# Mutating a nanobody against a Sphingomonas terminase

The target was the terminase of Sphingomonas sp. S-NIH.Pt15_0812, or possibly one domain of it.

Target sequence: MLAPITDAIDPHANRRFAREVRDAREVRDARERRWRLAQHGYYAAQAYREHCTHMLRAAEIVHWRFDLPEAAEAARAQLSLVKAIDRLMATPAPTIGALRLKQKLRKVDGGRDRWEQAIMRDEQSLTGKV

Starting nanobody, numbered sequentially along the chain: EVQLQASGGGLVQAGGSLRLSCAASGSSIDVYGMAWYRQSPGKERELVAKSFGERTDYADSVKGRFTISNDAAKNTVDLQMNSLKPEDTAVYYCNARITEKVYGGPYYQAVWGQGTQVTVSS

Predicted complex (target, then binder):
């Protein structure tokens, strides 16, 4: 228990405090689960784009064509990756490490302001009182 | 967004020459393969010349007359067309295989340019 003064005075304070601690843990755990899901979605999409890139390169060597079906699949993989990054950016960062991942992705995208508001919200949330 | 812009077409008399150019626009792109196609009315688009790595290939109908080349500093691909014949009259299209560095890694794509008209008069 981290609120010793209230425990000594109010006979209902222990139950109220325990409920508040349980509720806070549930919110944090849900936030962390949402982040992990979005992060794994990003990793899966990135791995799939890498796979499609390899398949396209291999097909190019064999076929010497520019209308390969592997090119269409690589384009779909790229769109899926962009969508996964958008979902990741829309998911509140639970930690400074998560925020750093968002900042890295924005920088690689040429510093465009596409995700600036999402990153600013996380910076404010993580630097405020917790 | 990557775009290809084809230019250099026009009207020329038989035996003349034209140089087509295809410029890729976009930041952080690398062109690693390129081709020129042509299409006459009522016919299917046909490959004219391609360059992929250090290899080049030409359609039999243009060998010895056409030369594909690139300028890596300008991200352009050119088709030098010499000894033009009326049969070379067509809309010419460029196509490129490019790498764009986005979202933490290379994105490979094939891009078409709009056509440029070449007309060879007798």
């Amino acid at each position: 228990m981290l609120a010793p003064i209230t425990d000594a005075i109010d006979p209902h304070a222990n139950r109220r405090f325990a409920r508040e601690v349980r509720d806070a843990r549930e919110v944090r755990d849900a936030r962390e689960r949402r982040w992990r899901l979005a992060q794994h979605g990003y990793y899966a999409a990135q791995a799939y784009r890498e796979h499609c890139t390899h398949m396209l390169r291999a097909a190019e060597i064999v076929h010497w064509r520019f209308d390969l079906p592997e090119a269409a699949e690589a384009a779909r993989a790229q769109l899926s990756l962009v969508k996964a990054i958008d979902r990741l950016m829309a998911t509140p960062a639970p930690t400074i490490g998560a925020l750093r991942l968002k900042q890295k992705l924005r920088k690689v995208d040429g510093g465009r302001d596409r995700w600036e508001q999402a990153i600013m919200r996380d910076e404010q949330s993580l630097t405020g009182k917790v | 967004e990557v775009q290809l812009q084809a230019s250099g077409g026009g009207l020329v008399q038989a035996g003349g020459s034209l140089r087509l150019s295809c410029a890729a626009s976009g930041s952080s792109i690398d062109v690693y393969g390129m081709a020129w196609y042509r299409q006459s009315p009522g016919k299917e688009r046909e490959l004219v010349a391609k360059s992929f790595g250090e290899r080049t290939d030409y359609a039999d109908s243009v060998k010895g007359r056409f030369t594909i080349s690139n300028d890596a500093a300008k991200n352009t691909v050119d088709l030098q067309m010499n000894s033009l014949k009326p049969e070379d009259t067509a809309v010419y299209y460029c196509n490129a295989r490019i790498t764009e560095k986005v979202y933490g890694g290379p994105y490979y794509q094939a891009v078409w340019g709009q056509g440029t008209q070449v007309t060879v008069s007798s």

Every structure and effect described here came from comparing computer predictions of the complex, and none was measured.

## The binder's CDR3 loop

Our first mutant, Gly105→Tyr in CDR3, was predicted to engage the target less strongly than the starting design, our first incumbent. A large aromatic side chain replaced a flexible glycine. But neither version settled into a reliable pose, so we had no contacts to explain the loss.

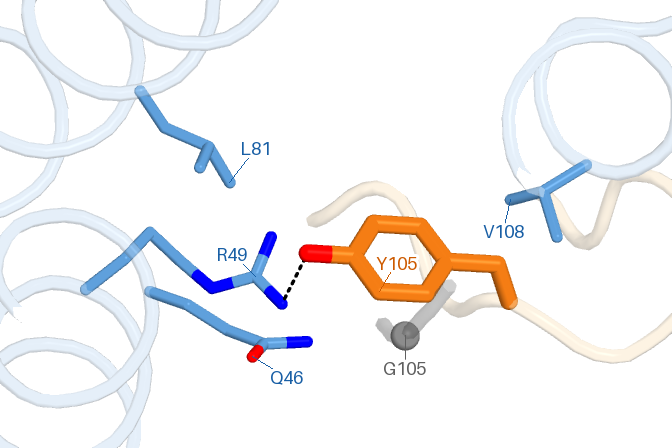
Gly105→Tyr near target Gln46, Arg49, Leu81 and Val108, with the old side chain in gray, the new one in orange and target residues in blue. Here and below, any dashes link polar atoms that lie close in one sampled model; the text follows the consensus of the predictions, so the two can differ.

Further along the loop, our calculations indicated that Tyr107→Val disfavored complex formation. Valine offered less surface and no hydroxyl, though with both poses uncertain we couldn't say whether that mattered.

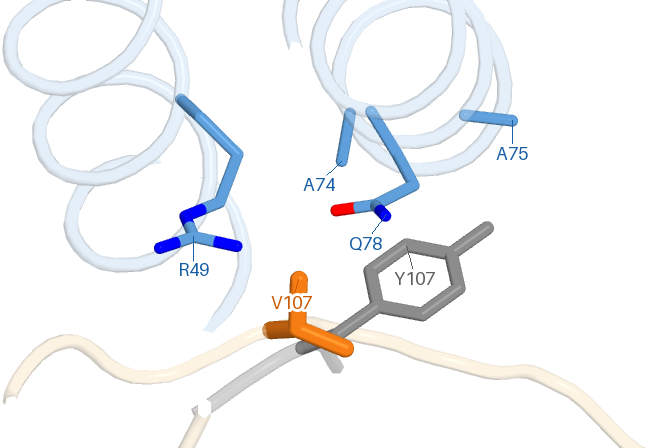
Tyr107→Val near target Arg49, Ala74, Ala75 and Gln78.

What about Arg97→Pro, at the base of CDR3? In predicted binding, the advantage went to the incumbent. Proline removed a charge and a backbone hydrogen-bond donor, but again there was no trustworthy pose from which to read the cause.

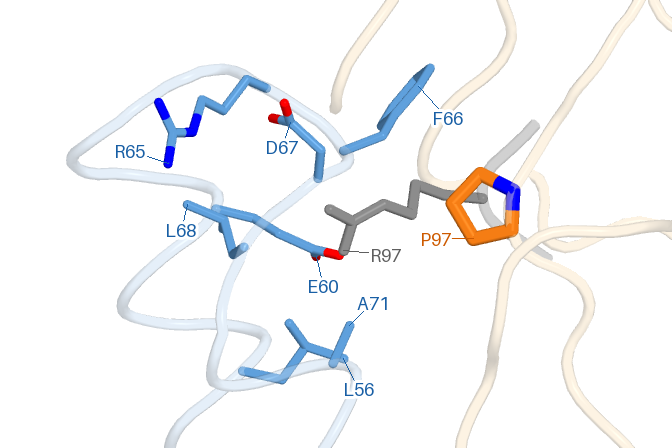
Arg97→Pro near target residues including Glu60, Arg65 and Phe66.

## CDR2 and the target's Arg57 and Trp64

Moving to CDR2, the Gly53→Asp mutant was predicted to engage the target more strongly, and it became the incumbent. With glycine the complex had been ill defined. Now we had a credible pose, in which the aspartate formed a salt bridge with Arg57 on a target helix. That pairing of opposite charges plausibly helped fix the binder in place.

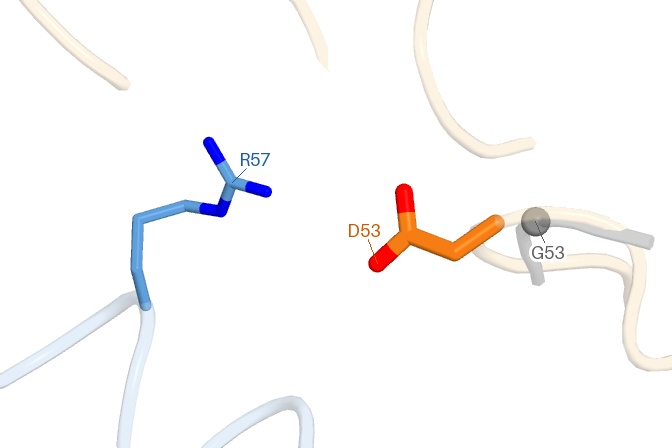
Gly53→Asp beside target Arg57.

Next door, Phe52→Trp strongly disfavored complex formation in our calculations. The phenylalanine had rested against the target's Glu60 and Trp64, and with tryptophan the pose became unreliable. Perhaps there was no room for the larger ring system.

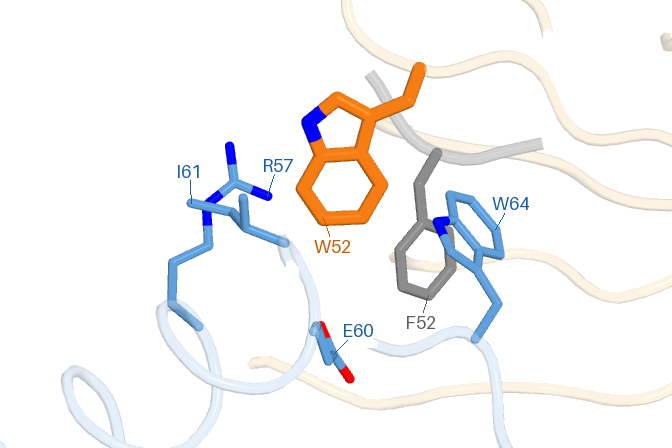
Phe52→Trp among target Arg57, Glu60, Ile61 and Trp64.

Then we set Asp57→Val, also in CDR2, against the incumbent, and the incumbent won on predicted binding. The binder's aspartate had lain against target Trp64. You might have thought valine would suit an aromatic neighbor, yet the model could no longer place the binder with confidence. The old contact alone didn't explain that.

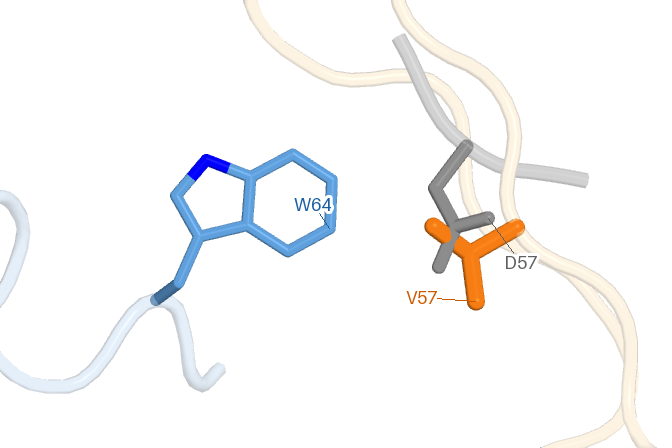
Binder Asp57→Val beside target Trp64.

## Around the target's Glu60 and Phe66

Back in CDR3, the Arg97→His mutant was computed to engage the target more strongly and took over as incumbent, keeping Asp53. The arginine had formed a salt bridge with target Glu60, hydrogen-bonded to the backbone of Arg65, and leaned on Glu60 and Phe66. Histidine kept that packing and made a hydrogen bond to Glu60, giving up the rest.

Other parts of the loop changed partners too. The binder's Glu100 gained a salt bridge to target Lys107, and its Val102 came against the same lysine, while its Tyr103 let go of target Asp109. My inference was that a compact polar ring could satisfy Glu60 while letting CDR3 sit more favorably.

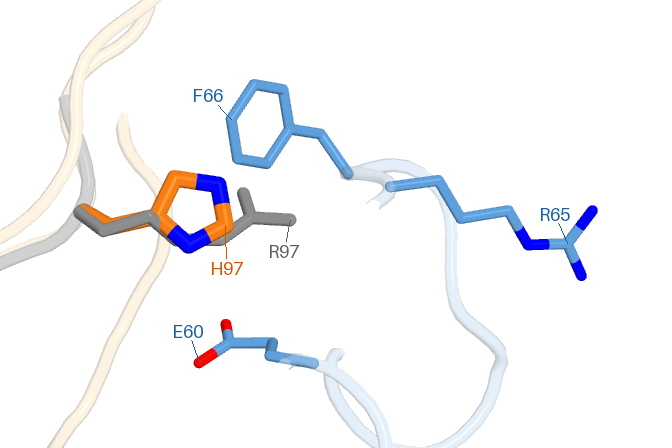
Arg97→His with target Glu60, Arg65 and Phe66.

In CDR1, our calculations indicated that Gly33→Ala heavily disfavored the complex. The glycine had made no persistent contact with the target, yet one added methyl group left us without a dependable pose. Contacts offered no explanation, though the position may have needed glycine's small size or backbone freedom.

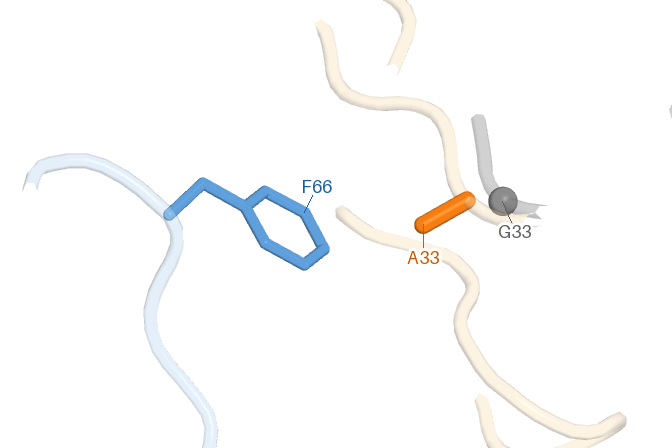
Gly33→Ala near target Phe66.

Asp57→Val then came up again, this time on the binder carrying His97, and predicted binding favored the incumbent by a wide margin. As before, the aspartate had touched target Trp64, and the valine mutant had no well-defined pose. Possibly the aspartate's polarity, or its influence on the shape of CDR2, mattered more than hydrophobic contact.

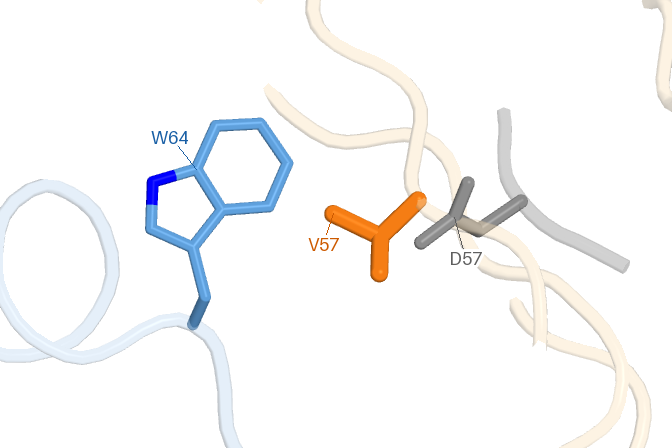
Binder Asp57→Val, in the His97 background, beside target Trp64.

## The middle of CDR3

The Glu100→Ser mutant was predicted to engage the target less strongly than the incumbent. Glutamate had formed the salt bridge to target Lys107, whereas serine, short and neutral, found no lasting partner. The binder's Val102 also left that lysine, and its Phe52 left target Arg57, although its Asn95 picked up target Phe66. The charge pair seemed to help hold this stretch of the loop down.

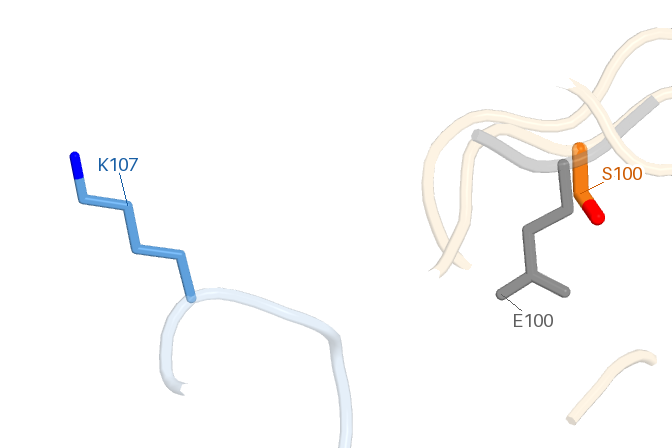
Glu100→Ser beside target Lys107.

For Gly104→Tyr, the calculations indicated a large penalty to complex formation. The glycine's backbone had hydrogen-bonded to target Gln46, and with tyrosine no convincing pose emerged. Where the main chain came that close to the target, a bulky ring was probably hard to accommodate.

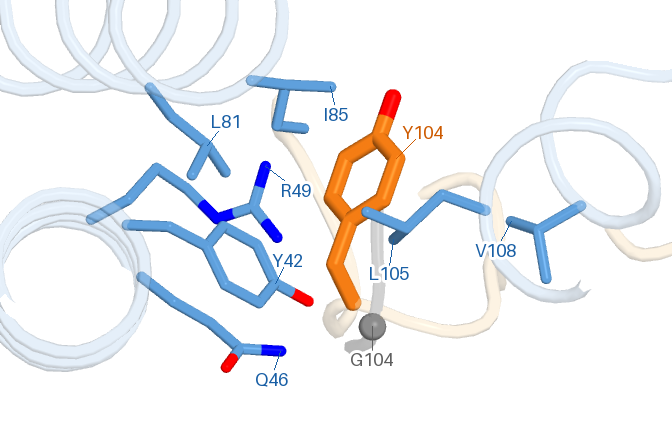
Gly104→Tyr near target residues including Gln46, Arg49, Leu81 and Ile85.

Tyr103→Lys against the incumbent? The predicted advantage lay with the incumbent. The tyrosine had nestled against the target's Gln78, Val82, Ile85 and Trp115, while its backbone hydrogen-bonded to Tyr42 and Gln46. The lysine held on to nothing consistently, and the binder adopted a different pose. A charged side chain was presumably a poor match for that largely hydrophobic patch.

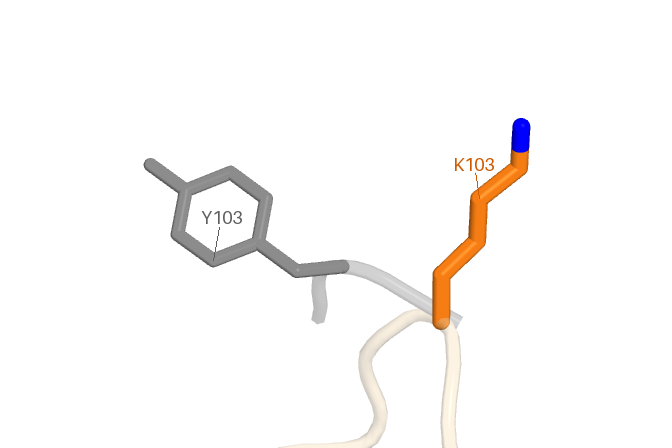
Tyr103→Lys, with the old binder laid onto the new pose and no target residue close enough to be drawn.

## The target's aromatic and hydrophobic surfaces

In CDR2, the Lys50→Leu mutant was predicted to engage the target far less strongly. Lysine had done double duty, lying against target Trp64 and Phe66 while hydrogen-bonding to the Trp64 backbone. Leucine preserved the packing but couldn't make that bond. Farther away, the binder's Glu100 and Val102 both lost target Lys107. So the lysine's polar tip may have helped orient the whole binder.

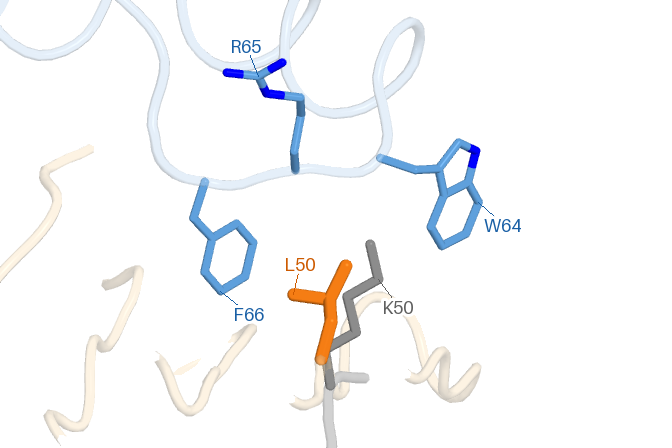
Lys50→Leu with target Trp64, Arg65 and Phe66.

Returning to CDR3, we calculated that Tyr103→Leu sharply disfavored complex formation. Leucine still touched target Ile85 and Trp115 and added Leu81 and Val108, but it lost Gln78, Val82 and the backbone bonds to Tyr42 and Gln46. Elsewhere, the binder's Phe52 and Asp53 lost target Arg57, and its His97 no longer packed against Glu60. Its Tyr108 gained target Leu56, evidently little compensation. Taken with the lysine mutant, this suggested that the site wanted tyrosine's size and shape, beyond mere hydrophobicity.

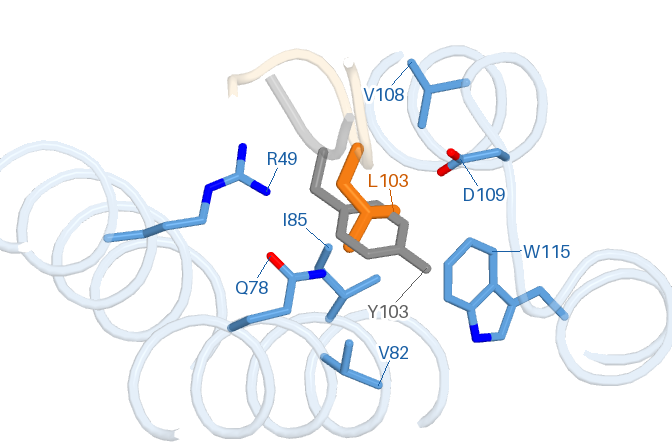
Tyr103→Leu among target residues including Gln78, Val82, Ile85 and Trp115.

## The CDR2 turn

With Phe52→Gly, the predicted advantage went to the mutant, which became the incumbent and carried Asp53 and His97 forward. The phenylalanine had by then been touching target Arg57, Glu60, Trp64 and Phe66. Glycine surrendered all that packing and instead hydrogen-bonded to Trp64 through its own backbone.

CDR3 adjusted as well. The binder's Asn95 met target Phe66, and the backbones of its Tyr103 and Tyr108 bonded to target Arg49 and Thr53, respectively. Its Gly104 and Gly105 lost their backbone bonds to target Gln46 and Arg49. Remembering the tryptophan mutant, I inferred that bulk at position 52 kept CDR2 from approaching closely.

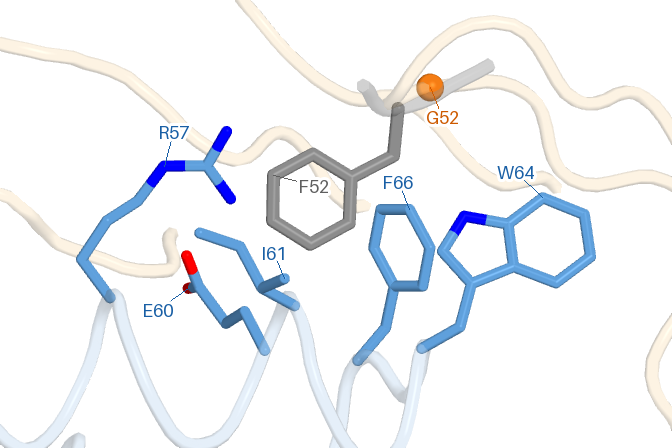
Phe52→Gly among target Arg57, Glu60, Ile61, Trp64 and Phe66.

The Asp53→Gly mutant, which restored the original residue, was predicted to engage the target much less strongly than the incumbent. The salt bridge to target Arg57 vanished, and glycine made no stable contact in its place. The binder's Asn95 lost target Phe66 and its Tyr108 lost the bond to Thr53, while its Gly105 regained Arg49. Position 53 had now been changed in both directions, and the predictions preferred aspartate each time.

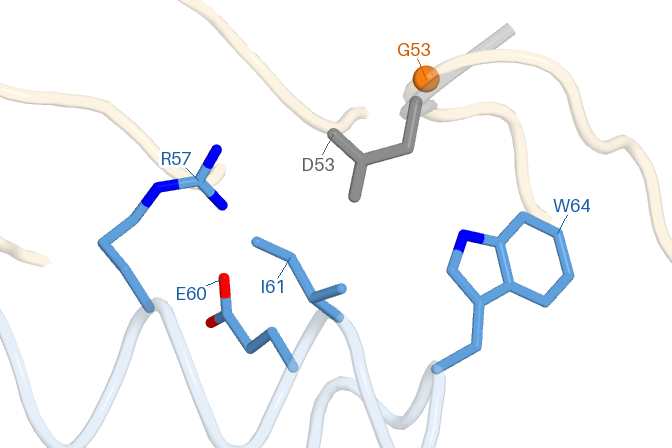
Asp53→Gly near target Arg57, Glu60, Ile61 and Trp64.

## The interface as a whole

The best design overall carried Phe52→Gly, Gly53→Asp and Arg97→His. Its predicted binding was far better than that of the starting nanobody, although the modelled interface was only moderately confident.

Final sequence: EVQLQASGGGLVQAGGSLRLSCAASGSSIDVYGMAWYRQSPGKERELVAKSGDERTDYADSVKGRFTISNDAAKNTVDLQMNSLKPEDTAVYYCNAHITEKVYGGPYYQAVWGQGTQVTVSS

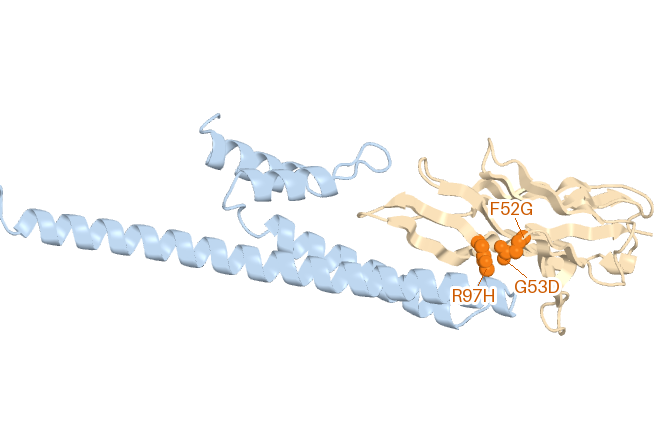
The final complex, with the target in pale blue, the binder in pale orange and the side chains that differ from the start as orange spheres.

So what did this target want? The predictions favored acidic partners for its basic residues, with binder Asp53 facing Arg57 and binder Glu100 facing Lys107. At target Glu60 they preferred a compact hydrogen-bonding ring, His97, joined by the binder's Tyr32.

Around target Trp64 and Phe66, they favored packing combined with polar contacts. That meant a long hydrogen-bond donor at binder position 50, glycine at 52 and aspartate at 57. On the hydrophobic patch of target Leu81, Val82, Ile85 and Trp115, they favored the large aromatic ring of binder Tyr103. The binder's Tyr107 and Tyr108 added contact along the target's helices, at Arg49, Ala74 and Gln78 and at Thr53 and Arg57, respectively.

As for what to avoid, the predictions went against added bulk at binder positions 33, 52 and 104, and against dropping the acids at 53 and 100. They also disfavored aliphatic replacements for the binder's Lys50, Asp57 and Tyr103, and a lysine facing the hydrophobic patch.